Reading a nanobody interface on a CENP-V/GFA domain-containing protein

The target is a CENP-V/GFA domain-containing protein from Gammaproteobacteria, and the binder is a nanobody, a single antibody domain that makes contact mainly through three loops, CDR1 to CDR3. The surface it covers is mixed: a greasy patch of valines, a proline and a tryptophan, a glycine-rich loop, and scattered lysines and acids. Structures and outcomes alike are computed here; nothing has been measured.

Target sequence: MVTGSCICNTIEFEVAGDDFEVVQCHCSKCRRITGSTADAMIVVPRNTLTWIKGLESISTYKSENGGGRSFCGNCGGPLPNEDGDVYWVPAGILNGDYKATVKAHIYVGSKLPWEEIGGSAPQYEENVT
Starting binder sequence: QVQLQESGGGLVQAGGSLRLSCAASGTSLEYSKTGWYRQAPGKEREFVAAISILGSTKYADSVKGRFTISRDNAKNTVYLQMNSLKPEDTAVYYCAVKVYIGGGIDETEYWGQGTQVTVSS

Structure prediction before any mutation:
Amino acid sequence: MVTGSCICNTIEFEVAGDDFEVVQCHCSKCRRITGSTADAMIVVPRNTLTWIKGLESISTYKSENGGGRSFCGNCGGPLPNEDGDVYWVPAGILNGDYKATVKAHIYVGSKLPWEEIGGSAPQYEENVT
Amino acid sequence: QVQLQESGGGLVQAGGSLRLSCAASGTSLEYSKTGWYRQAPGKEREFVAAISILGSTKYADSVKGRFTISRDNAKNTVYLQMNSLKPEDTAVYYCAVKVYIGGGIDETEYWGQGTQVTVSS
């Protein structure tokens, strides 16, 4: 089990497992929603993520295309986002020691021009093809 | 441009088998939810099977035990193995892909042109 929380600790959750794959998305929407160079995401089955507390404080942004993202209503911190049968988990909010491998960088054609992407994971101009 | 190409349809006798393929370009099926749907003449399109981003599968009750959905990430192709076919399985079969970007901040659904499956008695 790996735990995670927003920075104010109003909302806490846990995820089964200890070895995850990370995809980093460099598209402009991912940069805007995170305020960073990319969104580092972990995908887990919905039934492996359990909310511990603070569910009532989750705020959600809904995009015009039918998607969305979840945040803590108190501190603004990003949270796991439920999408069908999975959760998309911001990798940076997981606690403790767990194994993770960056599997891919996607939409690198939209990365900030001053960013240098490290590591050896495959880089794709758009989605993985 | 995301494009989906179904193939493998045709005429088959009841009790027979067919394998449908949905080949994708312009996106990865590994990071997408892919489903098969079918539409018989005069009826609404109905769900048949889906495979999730993580590979879990889901089936309509009418096809459980007879149909199997699978994905080959190296070929960027999703398959529908259809066994023990019945005349009521006759329909145009469509592949549909829901592409997720940014942990679901954007999502777009794409459809193939369909492939005809005809099951004669």

Residues are numbered straight along each chain. In the starting model, binder Tyr31 (CDR1) lies against target Val23 and Val128, while binder Glu30 forms a salt bridge with target Lys103. Binder Leu54 (CDR2) covers target Val43, Val44, Pro45 and Val86. In CDR3, binder Tyr100 rests on target Asp83 and Trp88, and binder Asp106 pairs with target Lys29. This is the first baseline.

1. The first design carries p.Tyr31Phe/p.Gly104Pro, in CDR1 and CDR3. Computationally, it binds comparably to the baseline, which stays in place. Phe31 trades target Val23 and Val128 for Lys103. Pro104 keeps the backbone hydrogen bond to target Gly68 that Gly104 makes, and adds contacts with Arg69, Asn81 and Trp88. The pair alone cannot show whether one replacement offsets the other.

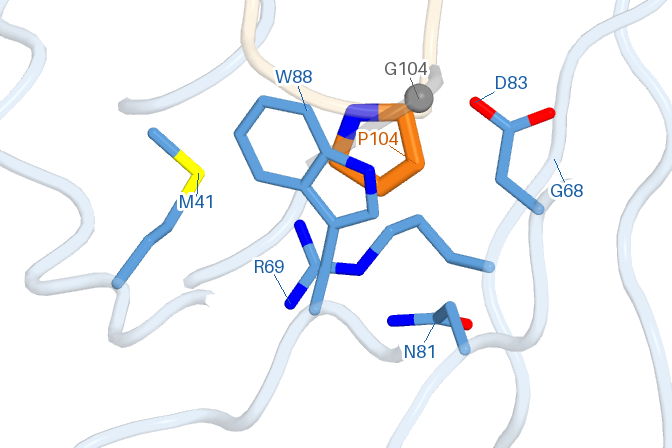
Close-up of p.Gly104Pro, with the old side chain gray, the new one orange and target residues, including Arg69, Asn81 and Trp88, blue. Each close-up shows one of several predicted models, with close polar atoms joined by dashes; the discussion ignores those that don't recur across predictions.

2. Next comes p.Ser28Tyr/p.Tyr31Ser, both in CDR1. Given this pair, the model expects diminished binding, and the baseline stays. Ser28 had paired backbone to backbone with target Val128, and Tyr31 had covered Val23 and Val128. Neither new residue is placed reliably. Small, polar Ser31 probably offers the valines too little nonpolar surface, though the two effects cannot be separated.

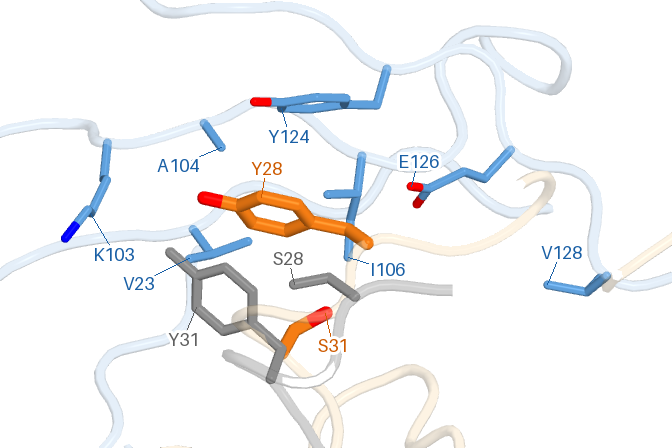
Close-up of p.Ser28Tyr/p.Tyr31Ser near target Val23, Lys103, Tyr124 and Val128.

3. The third design carries p.Ile101Tyr alone, in CDR3. It is predicted to hold the target about as tightly as the baseline does, so the baseline is unchanged. Ile101 only grazes target Cys27 and Tyr107; Tyr101 settles more fully on Tyr107, and the neighboring binder Ile105 gains contact with target Gly68. The extra contacts bring no predicted gain, and the model does not show why.

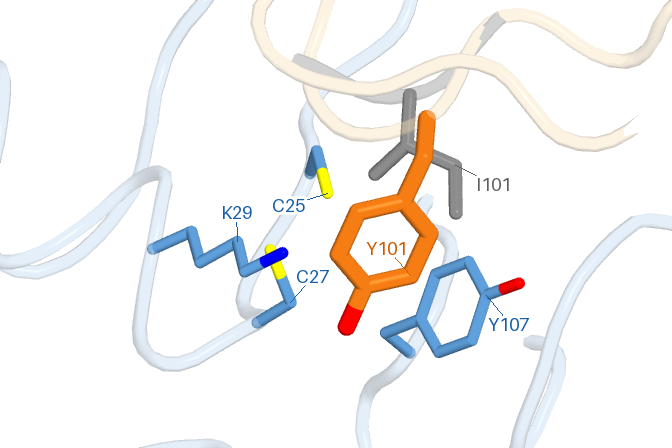
Close-up of p.Ile101Tyr near target Cys25, Cys27, Lys29 and Tyr107.

4. This design combines p.Tyr31Glu/p.Ile101Trp, in CDR1 and CDR3. It is thought to leave the binder less able to bind the target, and the baseline stays. Tyr31's contacts with target Val23 and Val128 have no dependable substitute, and Trp101 is not reliably placed either. A charged glutamate is likely a poor match for two valines, but Trp101 may share the cost.

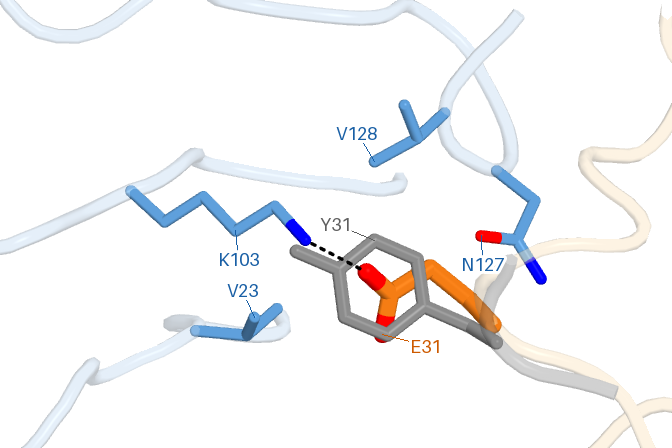
Close-up of p.Tyr31Glu near target Val23, Lys103, Asn127 and Val128.

5. Here p.Gly104Pro is made alone, in CDR3. The variant is a keeper: it is predicted to bind better, and it becomes the new baseline. Pro104 keeps the backbone bond to target Gly68 and reaches Arg69, Asn81 and Trp88, probably because its ring adds nonpolar surface that glycine lacks. The binder also shifts: Glu30 loses its salt bridge with Lys103, while Gly26 and Thr27 gain hydrogen bonds to Glu126. Compare design 1, where the same proline came with Phe31 and brought no gain; Phe31 seems to carry a cost.

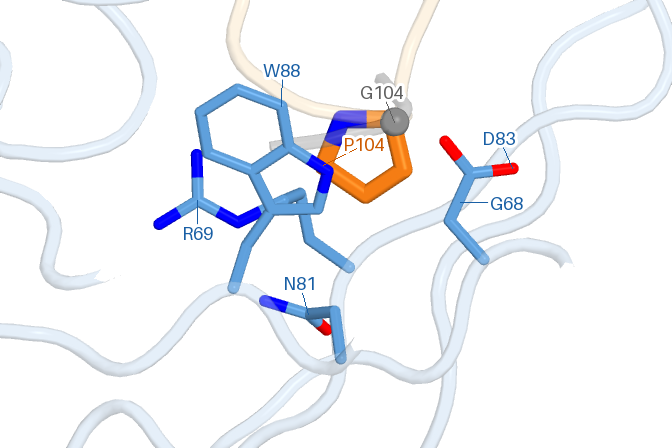
Close-up of p.Gly104Pro near target Gly68, Arg69, Asn81, Asp83 and Trp88.

6. The next pair is p.Gly26Leu/p.Tyr31Phe, both in CDR1. It is expected to weaken binding, so the baseline stays. In the shifted pose, Tyr31 hydrogen-bonds to target Glu21 and touches Val23, Lys103 and Ala104. Phe31 has no hydroxyl, so that bond goes, leaving contacts with Val23 and Ile106. Leu26 also loses the backbone bond to Glu126. Glu30 regains its salt bridge with Lys103, evidently without making up the difference.

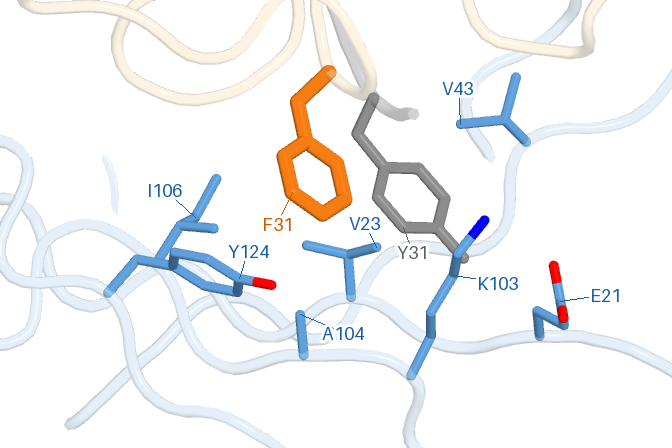
Close-up of p.Tyr31Phe near target Glu21, Val23, Lys103, Ala104 and Ile106.

7. This design carries p.Ile105Tyr/p.Asp106Pro, neighbors in CDR3. Computationally, it binds favorably compared with the baseline and replaces it. Ile105 had touched target Ile33 and Arg69; Tyr105 touches Lys29 and Ser63 instead. Asp106 gives up its salt bridge with Lys29 and its hydrogen bond to Asn65, though Pro106 still rests on Asn65. Nearby, Pro104 now meets target Tyr61 and Ser63. Losing a salt bridge while improving is a surprise that the contacts only partly explain.

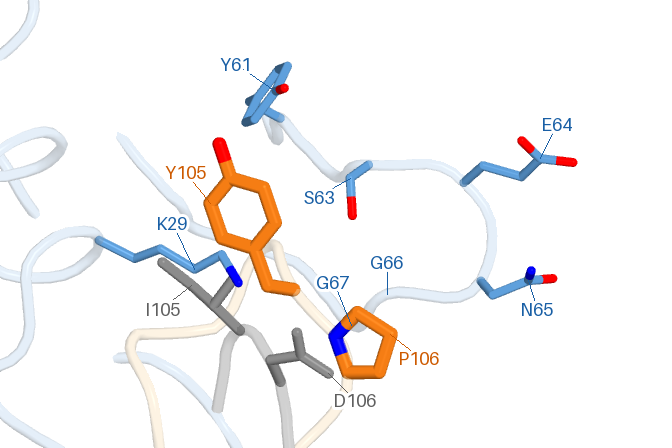
Close-up of p.Ile105Tyr/p.Asp106Pro near target Lys29, Tyr61, Ser63 and Asn65.

8. Now p.Pro106Asp is made alone, in CDR3, with Tyr105 kept. Given this replacement, the model expects binding that is greatly diminished, and the baseline stays. Asp106 recovers the salt bridge with target Lys29 and the hydrogen bond to Asn65, yet Pro104 loses its bonds to Ser63 and its contact with Arg69. The contacts at position 106 itself would suggest the opposite result. The comparison does isolate Pro106 as the favored residue beside Tyr105.

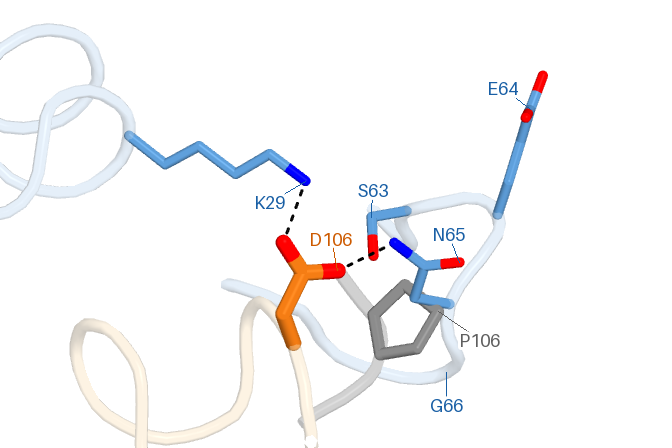
Close-up of p.Pro106Asp near target Lys29, Ser63, Asn65 and Gly66.

9. This design pairs p.Tyr31Trp/p.Ser52Arg, in CDR1 and CDR2. It is predicted to hold the target far more loosely than the baseline does, and the baseline stays. Trp31 still touches target Val23 and Lys103 but loses the hydrogen bond to Glu21. Arg52 loses Ser52's hydrogen bond to Asp85, despite its opposite charge. Its larger side chain may not fit in serine's place; the binder shifts, and Tyr100 leaves Trp88.

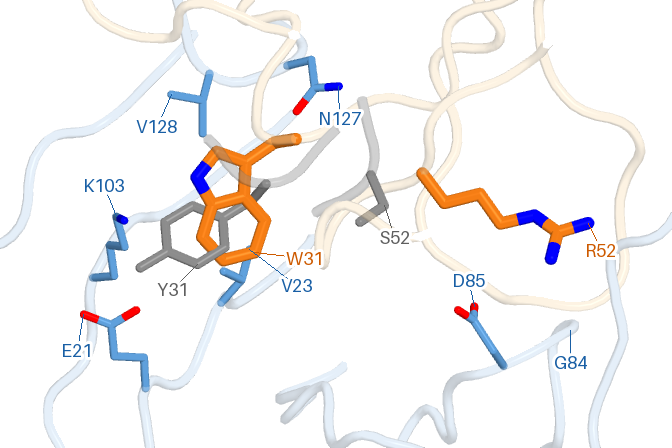
Close-up of p.Tyr31Trp/p.Ser52Arg near target Glu21, Val23, Asp85 and Lys103.

10. The replacements here are p.Leu54Asn/p.Gly103Leu, in CDR2 and CDR3. The variant is thought to leave the binder far less able to bind the target, so the baseline stays. Leu54 had covered target Pro45, Asp85 and Val86, and Gly103 had paired through its backbone with Gly67 and Gly68. Neither newcomer has a trustworthy position. Polar Asn54 is probably a poorer partner for Pro45 and Val86, but Leu103 may matter as much.

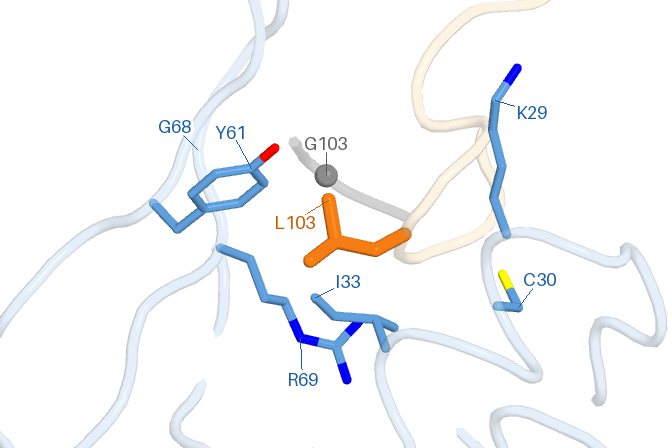
Close-up of p.Gly103Leu, laid onto the earlier design's pose, near target Lys29, Ile33, Tyr61 and Gly68.

11. Next is p.Leu54Lys/p.Pro104Tyr, again in CDR2 and CDR3. The variant is a drop: it is predicted to bind far worse, and the baseline stays. Lys54 still touches target Pro45 and Asp85 but loses Val86, which is unsurprising for a charged side chain. Tyr104 meets only Gly68, whereas Pro104 had met Tyr61 and Arg69 and bonded with Ser63. The shares of the loss remain unknown.

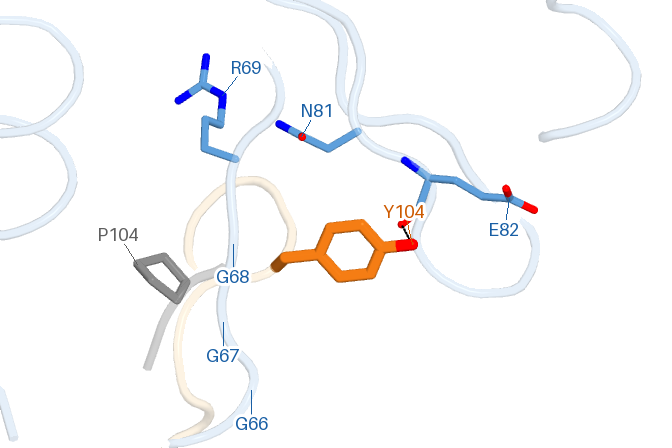
Close-up of p.Pro104Tyr, with the old binder laid onto the new pose, near target Gly67, Gly68, Arg69 and Asn81.

12. This design carries p.Tyr100Trp/p.Pro106Lys, both in CDR3. It is expected to weaken binding severely, and the baseline stays. Tyr100 had rested on target Trp88 and Pro106 on Asn65; neither replacement is placed with confidence. Tryptophan is aromatic too, but bulkier, so size may be part of the trouble at position 100. Lys106 could equally be responsible.

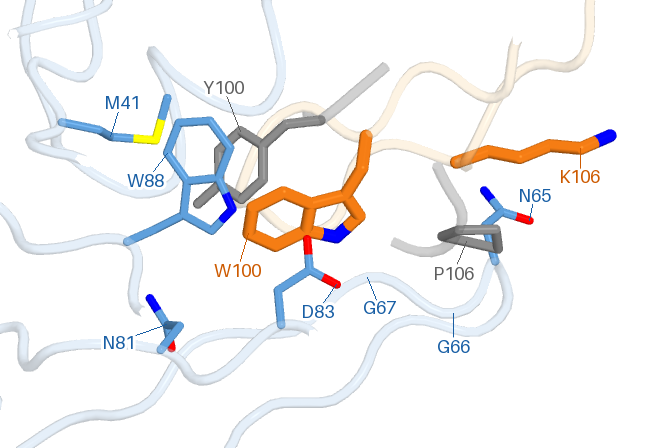
Close-up of p.Tyr100Trp/p.Pro106Lys near target Asn65, Gly66, Asp83 and Trp88.

13. Here the pair is p.Ser28Arg/p.Tyr31Glu, both in CDR1. Computationally, it binds very unfavorably compared with the baseline, which stays. Ser28 had touched target Tyr124, and Tyr31 had bonded to Glu21 while covering Val23, Lys103 and Ala104. No reliable contact replaces these. Glu31 would bring a negative charge toward Glu21, a likely source of repulsion, though Arg28 may contribute.

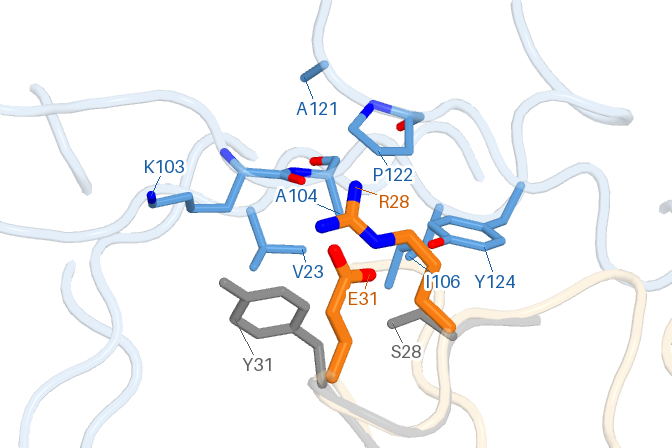
Close-up of p.Ser28Arg/p.Tyr31Glu, laid onto the earlier design's pose, near target Val23, Lys103, Ala104 and Tyr124.

14. This design has p.Thr27Ser/p.Tyr100His, in CDR1 and CDR3. Given the pair, the model expects far poorer binding, and the baseline stays. Thr27 had hydrogen-bonded to target Glu126, and Tyr100 had rested on Trp88. Neither new side chain is confidently placed. Histidine's smaller ring probably covers Trp88 less well, but the pair leaves the blame undivided.

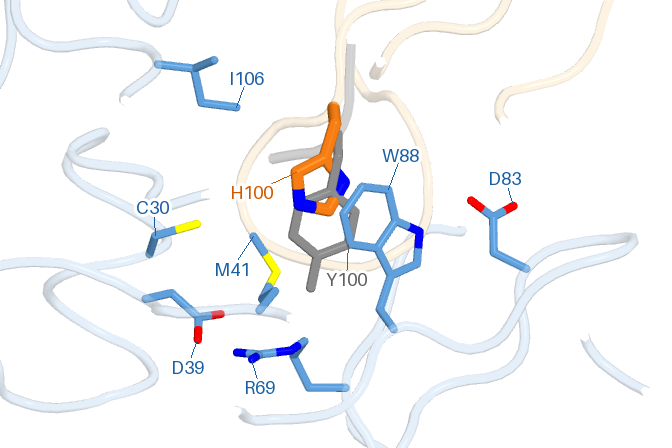
Close-up of p.Tyr100His near target Met41, Arg69, Asp83 and Trp88.

15. The last design carries p.Ile101Arg/p.Tyr105Ile, both in CDR3. It is predicted to hold the target more tightly than the baseline does, and it replaces it. Arg101 still touches target Tyr107 but sits near Lys29, a like charge. Ile105, the starting residue restored, touches Lys29 and Cys30. Tyr100 gains Asp83 and Tyr110 bonds to Glu126, while Gly103 and Pro104 lose backbone pairings with Gly68 and Ser63. These mixed changes do not explain the gain.

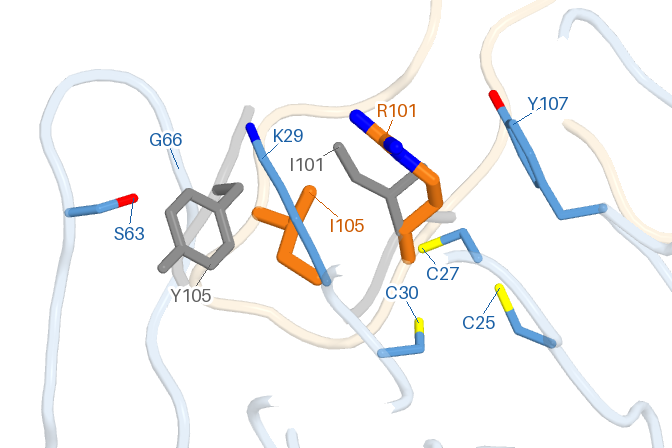
Close-up of p.Ile101Arg/p.Tyr105Ile near target Cys27, Lys29, Cys30 and Tyr107.

This last design is the overall best, predicted to bind far better than the start, with moderate confidence in its modelled interface. It differs from the start by p.Ile101Arg/p.Gly104Pro/p.Asp106Pro.

Final binder sequence: QVQLQESGGGLVQAGGSLRLSCAASGTSLEYSKTGWYRQAPGKEREFVAAISILGSTKYADSVKGRFTISRDNAKNTVYLQMNSLKPEDTAVYYCAVKVYRGGPIPETEYWGQGTQVTVSS

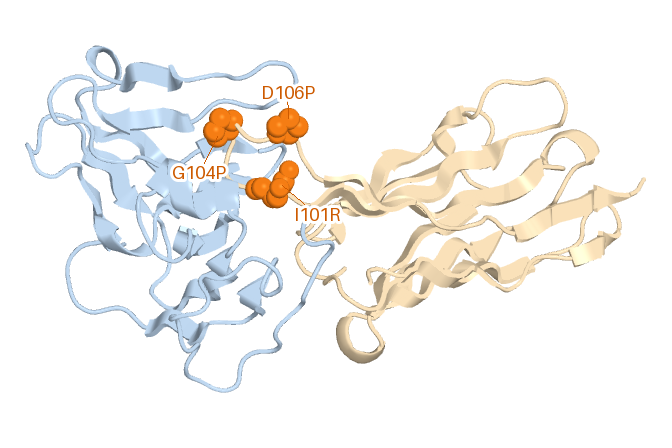
The whole final complex, with the target pale blue, the binder pale orange and the side chains that differ from the start shown as orange spheres.

What does this target want from a binder? The predictions favor proline at 104, where a compact nonpolar side chain meets target Ile33, Tyr61 and Arg69. They also favor proline at 106: aspartate is much worse there when tested alone beside Tyr105, even with its salt bridge to Lys29.

At 31, keep tyrosine, which offers both an aromatic ring for Val23 and a hydroxyl for Glu21. Phenylalanine appears costly, and serine, glutamate and tryptophan all appear in weaker pairs. Tyrosine at 100, against Trp88 and Asp83, and a nonpolar leucine at 54, against Pro45 and Val86, look similarly worth keeping, though every replacement there came with another. The same doubt covers glycine at 103 and the small polar residues at 27, 28 and 52.

Positions 101 and 105 are less settled. Tyrosine at 101 changes little, arginine there belongs to an improved pair, and 105 appears in improved designs as both tyrosine and isoleucine. Above all, avoid putting charge or polarity against the greasy patch, and do not assume that an added contact or salt bridge means better predicted binding.